# Tuning a Minibinder for Ribosomal Protein bS20

The target is bS20, a protein of the small ribosomal subunit, from the Patescibacteria group. Its largely helical binding site mixes nonpolar patches with positively charged lysines and arginines.

Target sequence: MPIIKSAKKALRSSKRKRIQNDLRRDAMREAIRNTKKATGNEAKAALSLAYQAIDKAAKRGIIKKNAAARKKSRLAVTIRQLTESAKK

Starting binder, 68 residues: PSLVEKLVEDYIDTVSEVAENGSKEEAEEVAKAYINLFKTLAKQNPKLKEEFSEYDFDDIFEDILEEQ

Co-folded model of the target and the binder:
Amino acid sequence: MPIIKSAKKALRSSKRKRIQNDLRRDAMREAIRNTKKATGNEAKAALSLAYQAIDKAAKRGIIKKNAAARKKSRLAVTIRQLTESAKK
Amino acid sequence: PSLVEKLVEDYIDTVSEVAENGSKEEAEEVAKAYINLFKTLAKQNPKLKEEFSEYDFDDIFEDILEEQ
């Protein structure tokens, strides 16, 4: 984790708090959301929205264009690996 | 690192960069897009749902903002 010391702290803090919250929030969230058959289309649409957010930040000059390209590429690789590992 | 850990690192890396160079609202917009993606993936795969549930992304977002 070579990014930021605060990010490492946030990861540890989040796991501890999430365990305490999970006992109540997961039960509520599962009761509210219907289980739907997943399609690759939903994941592709969500990925496209993430791309749009990254590109928008680059257009505004908040991040550089080559950084945006790298972030999108890294995200795409990870998502592809997840979907391929789900196949049998 | 696991694939979920890579996604969480990408979330932190990108949201932190946006928060550092832009506004809180701009960082929140990017964070919401990542969280929407994670929730969509979790709906489709119970293993991913379990792994993602170990993280409180709202708390991580607030820690990122405190760093600024």

All structures and binding outcomes here are computed rather than measured. Each variant carries mutations made to the best binder so far, called the reference.

## 1. L48F

Problem: Does L48F give the target a stronger partner than the starting design?

Solution: No, a weaker one is predicted. In binder helix 3, leucine and phenylalanine each rest against target L82. The ring finds no new partner and may simply fit less well.

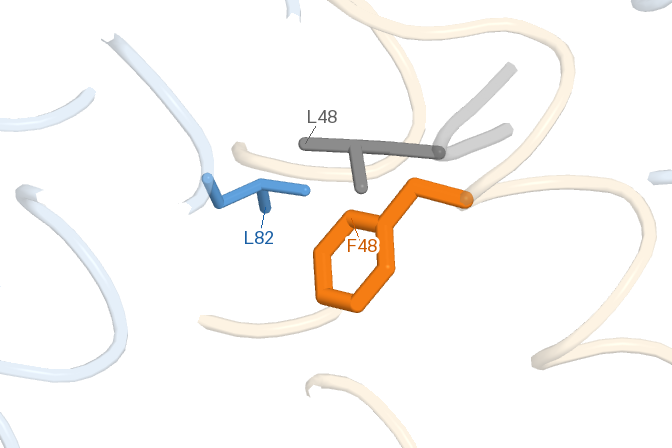
L48F beside target L82, with the old side chain gray, the new one orange and the target's residues blue. Throughout, dashed lines are the polar contacts of just the one model drawn; the text follows the consensus of the predictions, so the two can differ.

## 2. A33M

Problem: Would A33M be a step backward for this binder?

Solution: Yes, predicted binding worsens sharply. A33, in binder helix 2, grazes target L49, A50 and A53. With methionine, the complex cannot be modelled reliably, suggesting that this spot accommodates alanine much better than a long side chain.

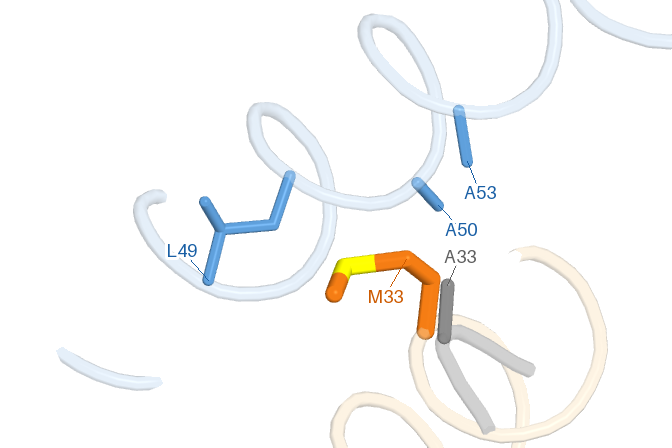
A33M with target L49, A50 and A53.

## 3. F57L

Problem: Say we engineer F57L into the binder. Gain, loss, or no real change?

Solution: A predicted loss. F57, in binder helix 4, has no consistent contact with the target, yet leucine leaves the binder's placement uncertain. The contacts do not explain this; the ring may support the binder's own fold.

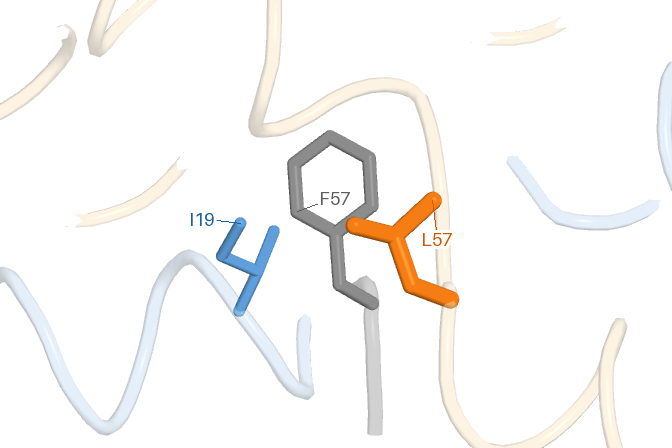
F57L with target I19.

## 4. E29F

Problem: Does E29F make this a better or a worse binder?

Solution: A worse binder, by prediction. E29, in binder helix 2, lies against target K56 and forms salt bridges with K56 and R60. Phenylalanine touches target A53 and K56, but that packing apparently cannot replace the charge pairing.

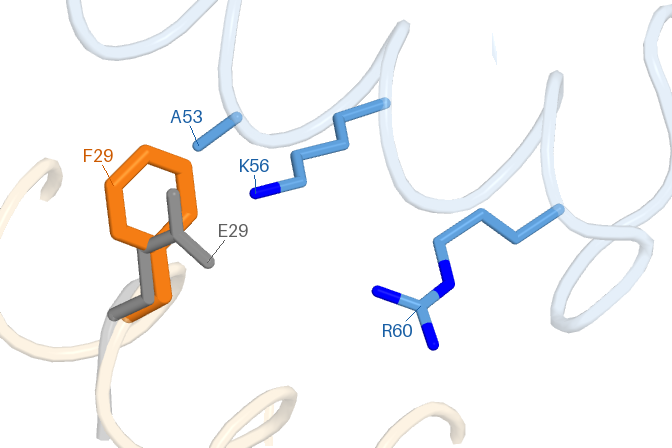
E29F with target A53, K56 and R60.

## 5. T14W and I60N

Problem: Could T14W with I60N give the binder a tighter hold?

Solution: No, a far looser hold is expected. In the reference, T14 in helix 1 meets target K71, and I60 in helix 4 meets target A10. The variant has no dependable binding arrangement. Tryptophan's bulk or asparagine's polarity could be responsible.

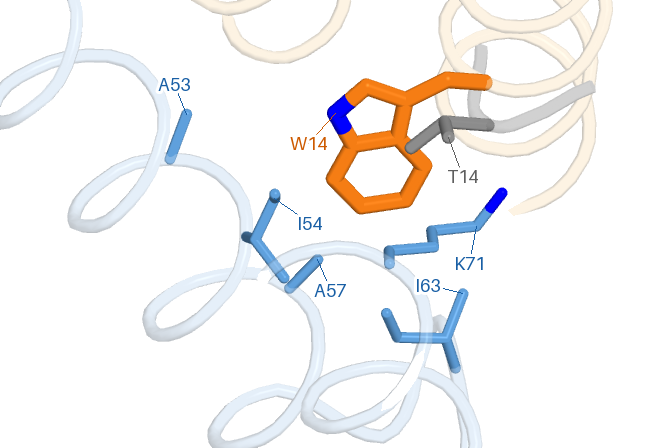
T14W with target A53, I54, A57, I63 and K71.

## 6. T40V and E67A

Problem: Do T40V and E67A give the target a stronger partner?

Solution: No, a weaker one in the model. In binder helix 2, valine keeps threonine's contacts with target E42, A43 and A46. In helix 4, binder A67 settles against target S6, which glutamate only brushes. Binder D63 gains a hydrogen bond to target S13, while binder D56 and I60 lose their packing against target S14 and A10. Those losses may matter, but neither mutation can be singled out.

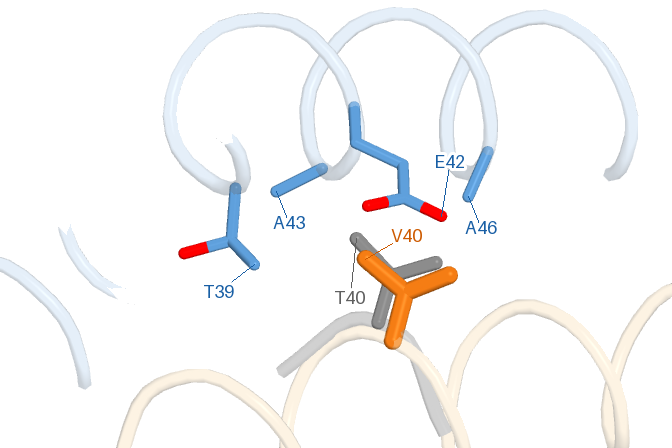
T40V with target T39, E42, A43 and A46.

## 7. A33S

Problem: Would A33S be a step backward?

Solution: Yes, computed binding worsens greatly. Alanine's light contact with target L49, A50 and A53 gives way to an uncertain complex. Since small, polar serine and large, nonpolar methionine both fare badly, this helix 2 position seems to need something both small and nonpolar.

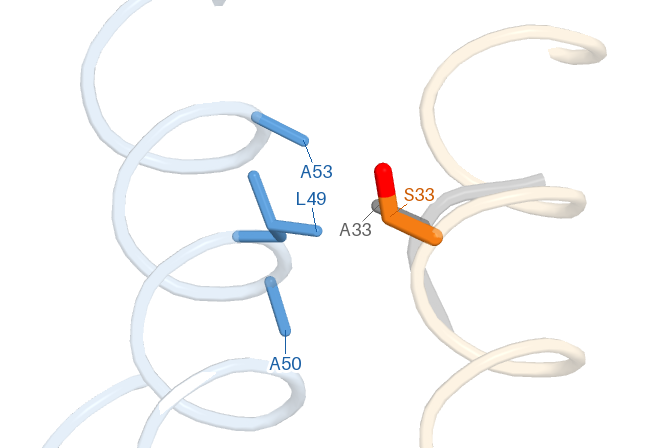
A33S with target L49, A50 and A53.

## 8. K6R and E26D

Problem: Say we introduce K6R and E26D. Gain, loss, or no real change?

Solution: A predicted gain. In binder helix 1, K6 scarcely reaches target T78 and Q81, whereas arginine hydrogen-bonds to them. In helix 2, binder D26 retains glutamate's salt bridge with target R60 and its packing against I62. Arginine's broad hydrogen-bonding tip is a plausible cause, though the mutations are not tested separately. Both carry forward into the new reference.

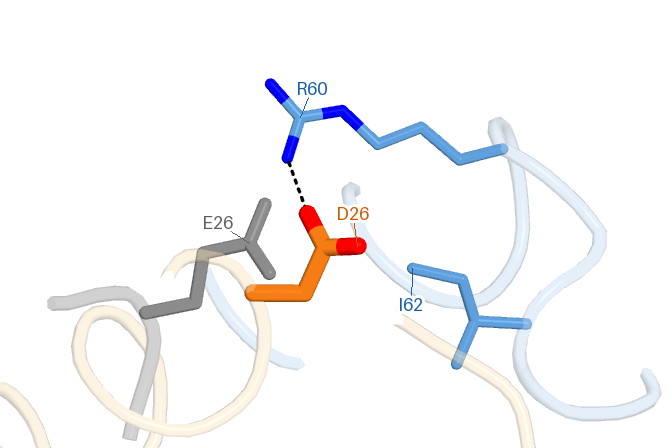
E26D with target R60 and I62.

## 9. D26E and D59W

Problem: Do D26E and D59W make a better or a worse binder?

Solution: A much worse binder is predicted. The restored glutamate in helix 2 still touches target I62 but lacks the salt bridge to R60. In helix 4, binder D59 skims target S13, while tryptophan lies against target S14 and K17. Binder T14 and E67 gain hydrogen bonds to target K71 and S6. Losing charge pairing and exposing a bulky ring may outweigh these additions, but the causes are not separable.

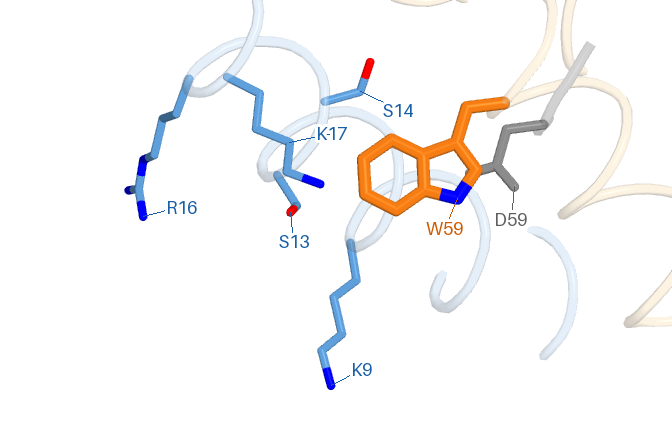
D59W with target K9, S13, S14, R16 and K17.

## 10. T14Q and Y55V

Problem: Could T14Q with Y55V tighten the binder's hold?

Solution: No, the modelled hold is far looser. In the reference, T14 in helix 1 rests on target K71, and binder loop residue Y55 has no regular partner. The variant cannot be placed with confidence. Both variants that enlarge T14 fare badly, suggesting limited room, but each includes another mutation.

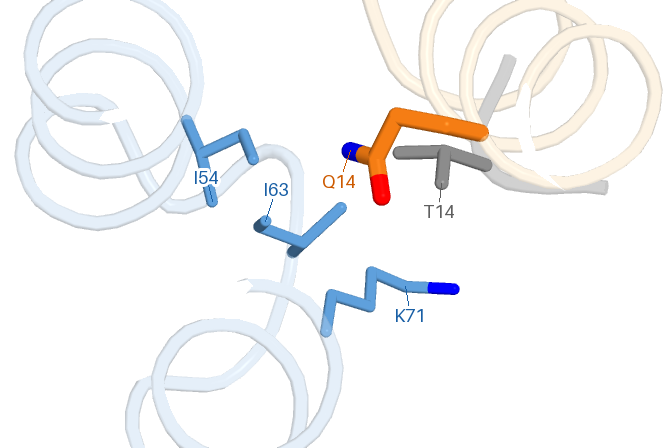
T14Q with target I54, I63 and K71.

## 11. D58A

Problem: Does D58A give the target a stronger partner than the reference?

Solution: Yes, a stronger partner is predicted. D58, in binder helix 4, makes no lasting target contact, while alanine packs against target M28 in a shifted binding arrangement. Binder E28 also reaches target M28, and binder I35 and K39 meet target I32. Binder L37 loses contact with target L75, and binder Q44 loses its hydrogen bond to the backbone of target T39. Removing the charge probably lets the binder cover a nonpolar patch. D58A joins the reference.

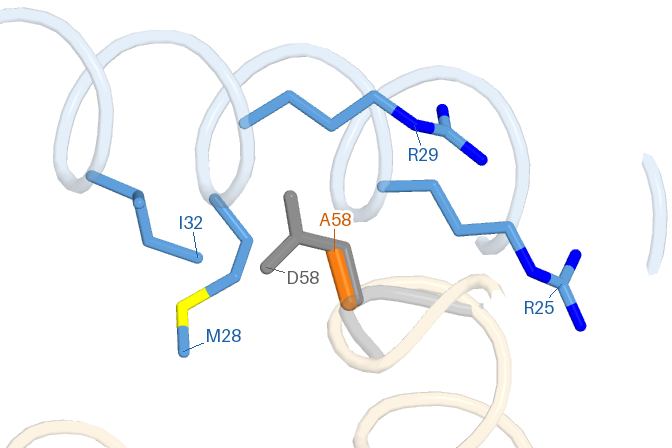
D58A with target R25, M28, R29 and I32, the old binder overlaid on the new pose.

## 12. T40V and L48I

Problem: Would T40V with L48I be a step backward?

Solution: No, the prediction is more like standing still. In binder helix 2, valine keeps contact with target E42 and A46 and adds A43. In helix 3, isoleucine meets target L82 as leucine does, and elsewhere binder I12 picks up target A7. Similar side-chain sizes may explain the similar result. The reference is unchanged.

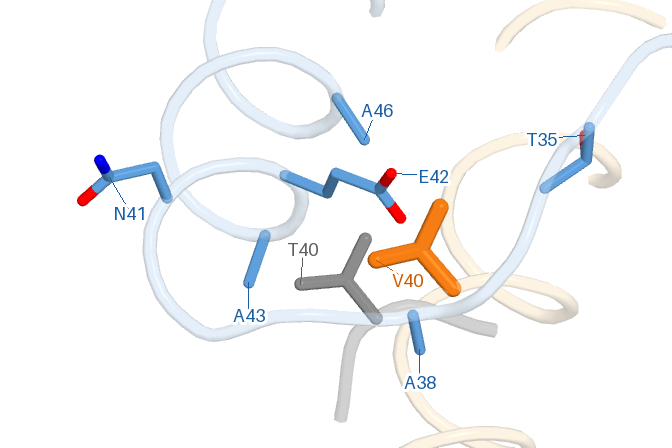
T40V with target residues including E42, A43 and A46.

## 13. L65E

Problem: Say we engineer L65E into the binder. Gain, loss, or no real change?

Solution: A large predicted loss. L65, in binder helix 4, only grazes target R24, and glutamate yields no trustworthy complex. So slight a contact hardly explains the result; a charge here may disturb the binder's internal packing.

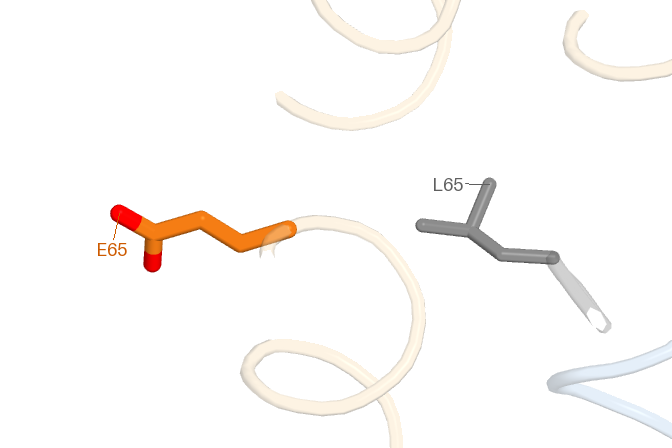
L65E, the old binder overlaid on the new pose, with no target residue near enough to draw.

## 14. D10I and T40V

Problem: Do D10I and T40V make a better or a worse binder?

Solution: A far worse binder, as computed. In binder helix 1, isoleucine trades the salt bridge with target R74 for packing against R74, L75 and T78. Binder position 40 moves from target E42 and A46 to A43 and A46. Binder I12, L37 and D59 gain contact with target A7, L75 and S14, respectively, while binder L3 leaves target T78. Because T40V is tolerated alongside L48I, the lost salt bridge is the likelier cause.

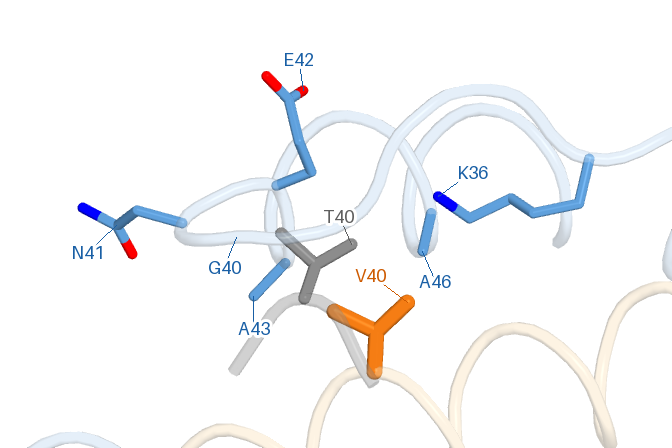
T40V with target K36, G40, N41, E42, A43 and A46.

## 15. D10I

Problem: Could D10I alone give the binder a tighter hold?

Solution: No, a much looser hold is predicted. Without the helix 1 aspartate that pairs with target R74, the binder finds no convincing placement. D10I is thus damaging by itself, probably because a nonpolar side chain cannot balance arginine's charge.

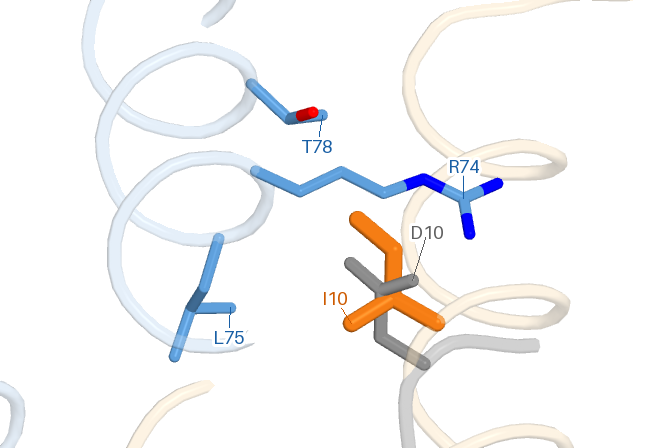
D10I with target R74, L75 and T78.

## 16. D10I and E62D

Problem: Do D10I and E62D give the target a stronger partner?

Solution: No, a far weaker one is expected. In the reference, D10 pairs with target R74, while E62 in helix 4 lies along target R24 and R25, forming a salt bridge with R24. The variant's complex is too uncertain to interpret. Shortening E62 does not rescue D10I, and its own effect remains unknown.

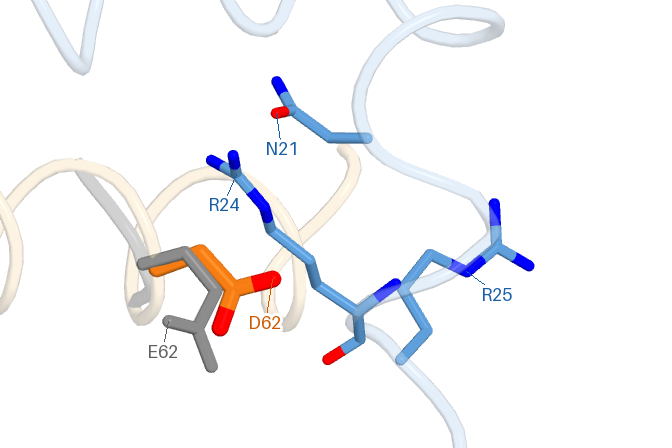
E62D with target N21, R24 and R25, the old binder overlaid on the new pose.

## What the predictions favor

The best design is variant 11, carrying K6R, E26D and D58A. It has a confidently modelled interface and far better predicted binding than the start.

Final binder: PSLVERLVEDYIDTVSEVAENGSKEDAEEVAKAYINLFKTLAKQNPKLKEEFSEYDFADIFEDILEEQ

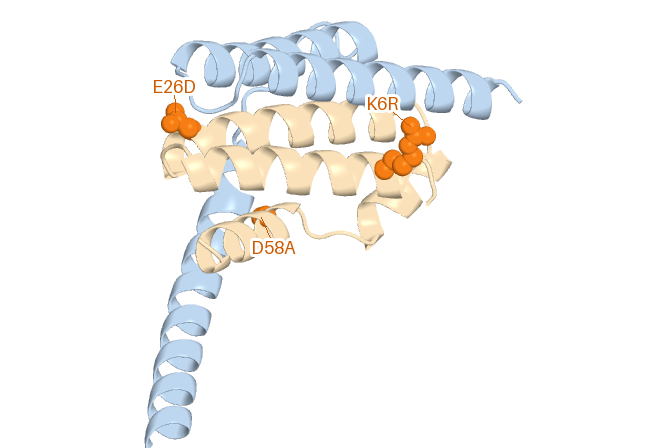
The final complex, with the target pale blue, the binder pale orange and the side chains changed from the start as orange spheres.

The predictions favor acidic side chains facing the target's positive charges, most clearly binder D10 at target R74 and binder E29 at target K56 and R60. In the final model, binder D13 and E17 also pair with target K71, and binder D56, D59 and E62 with target R29, R25 and R24. Binder R6, hydrogen-bonded to target Q81, is favored jointly with binder D26, paired with target R60.

Nonpolar patches favor modest nonpolar partners: binder A33 near target A50, binder A58 against target M28, and leucine or perhaps isoleucine at binder position 48 against target L82.

The predictions argue against replacing the acids at binder positions 10 and 29 with hydrophobic residues, adding bulk or polarity at 33, placing a ring at 48 and, less certainly, enlarging T14. They also favor keeping binder F57 and L65, whose replacement is costly despite little direct contact with the target.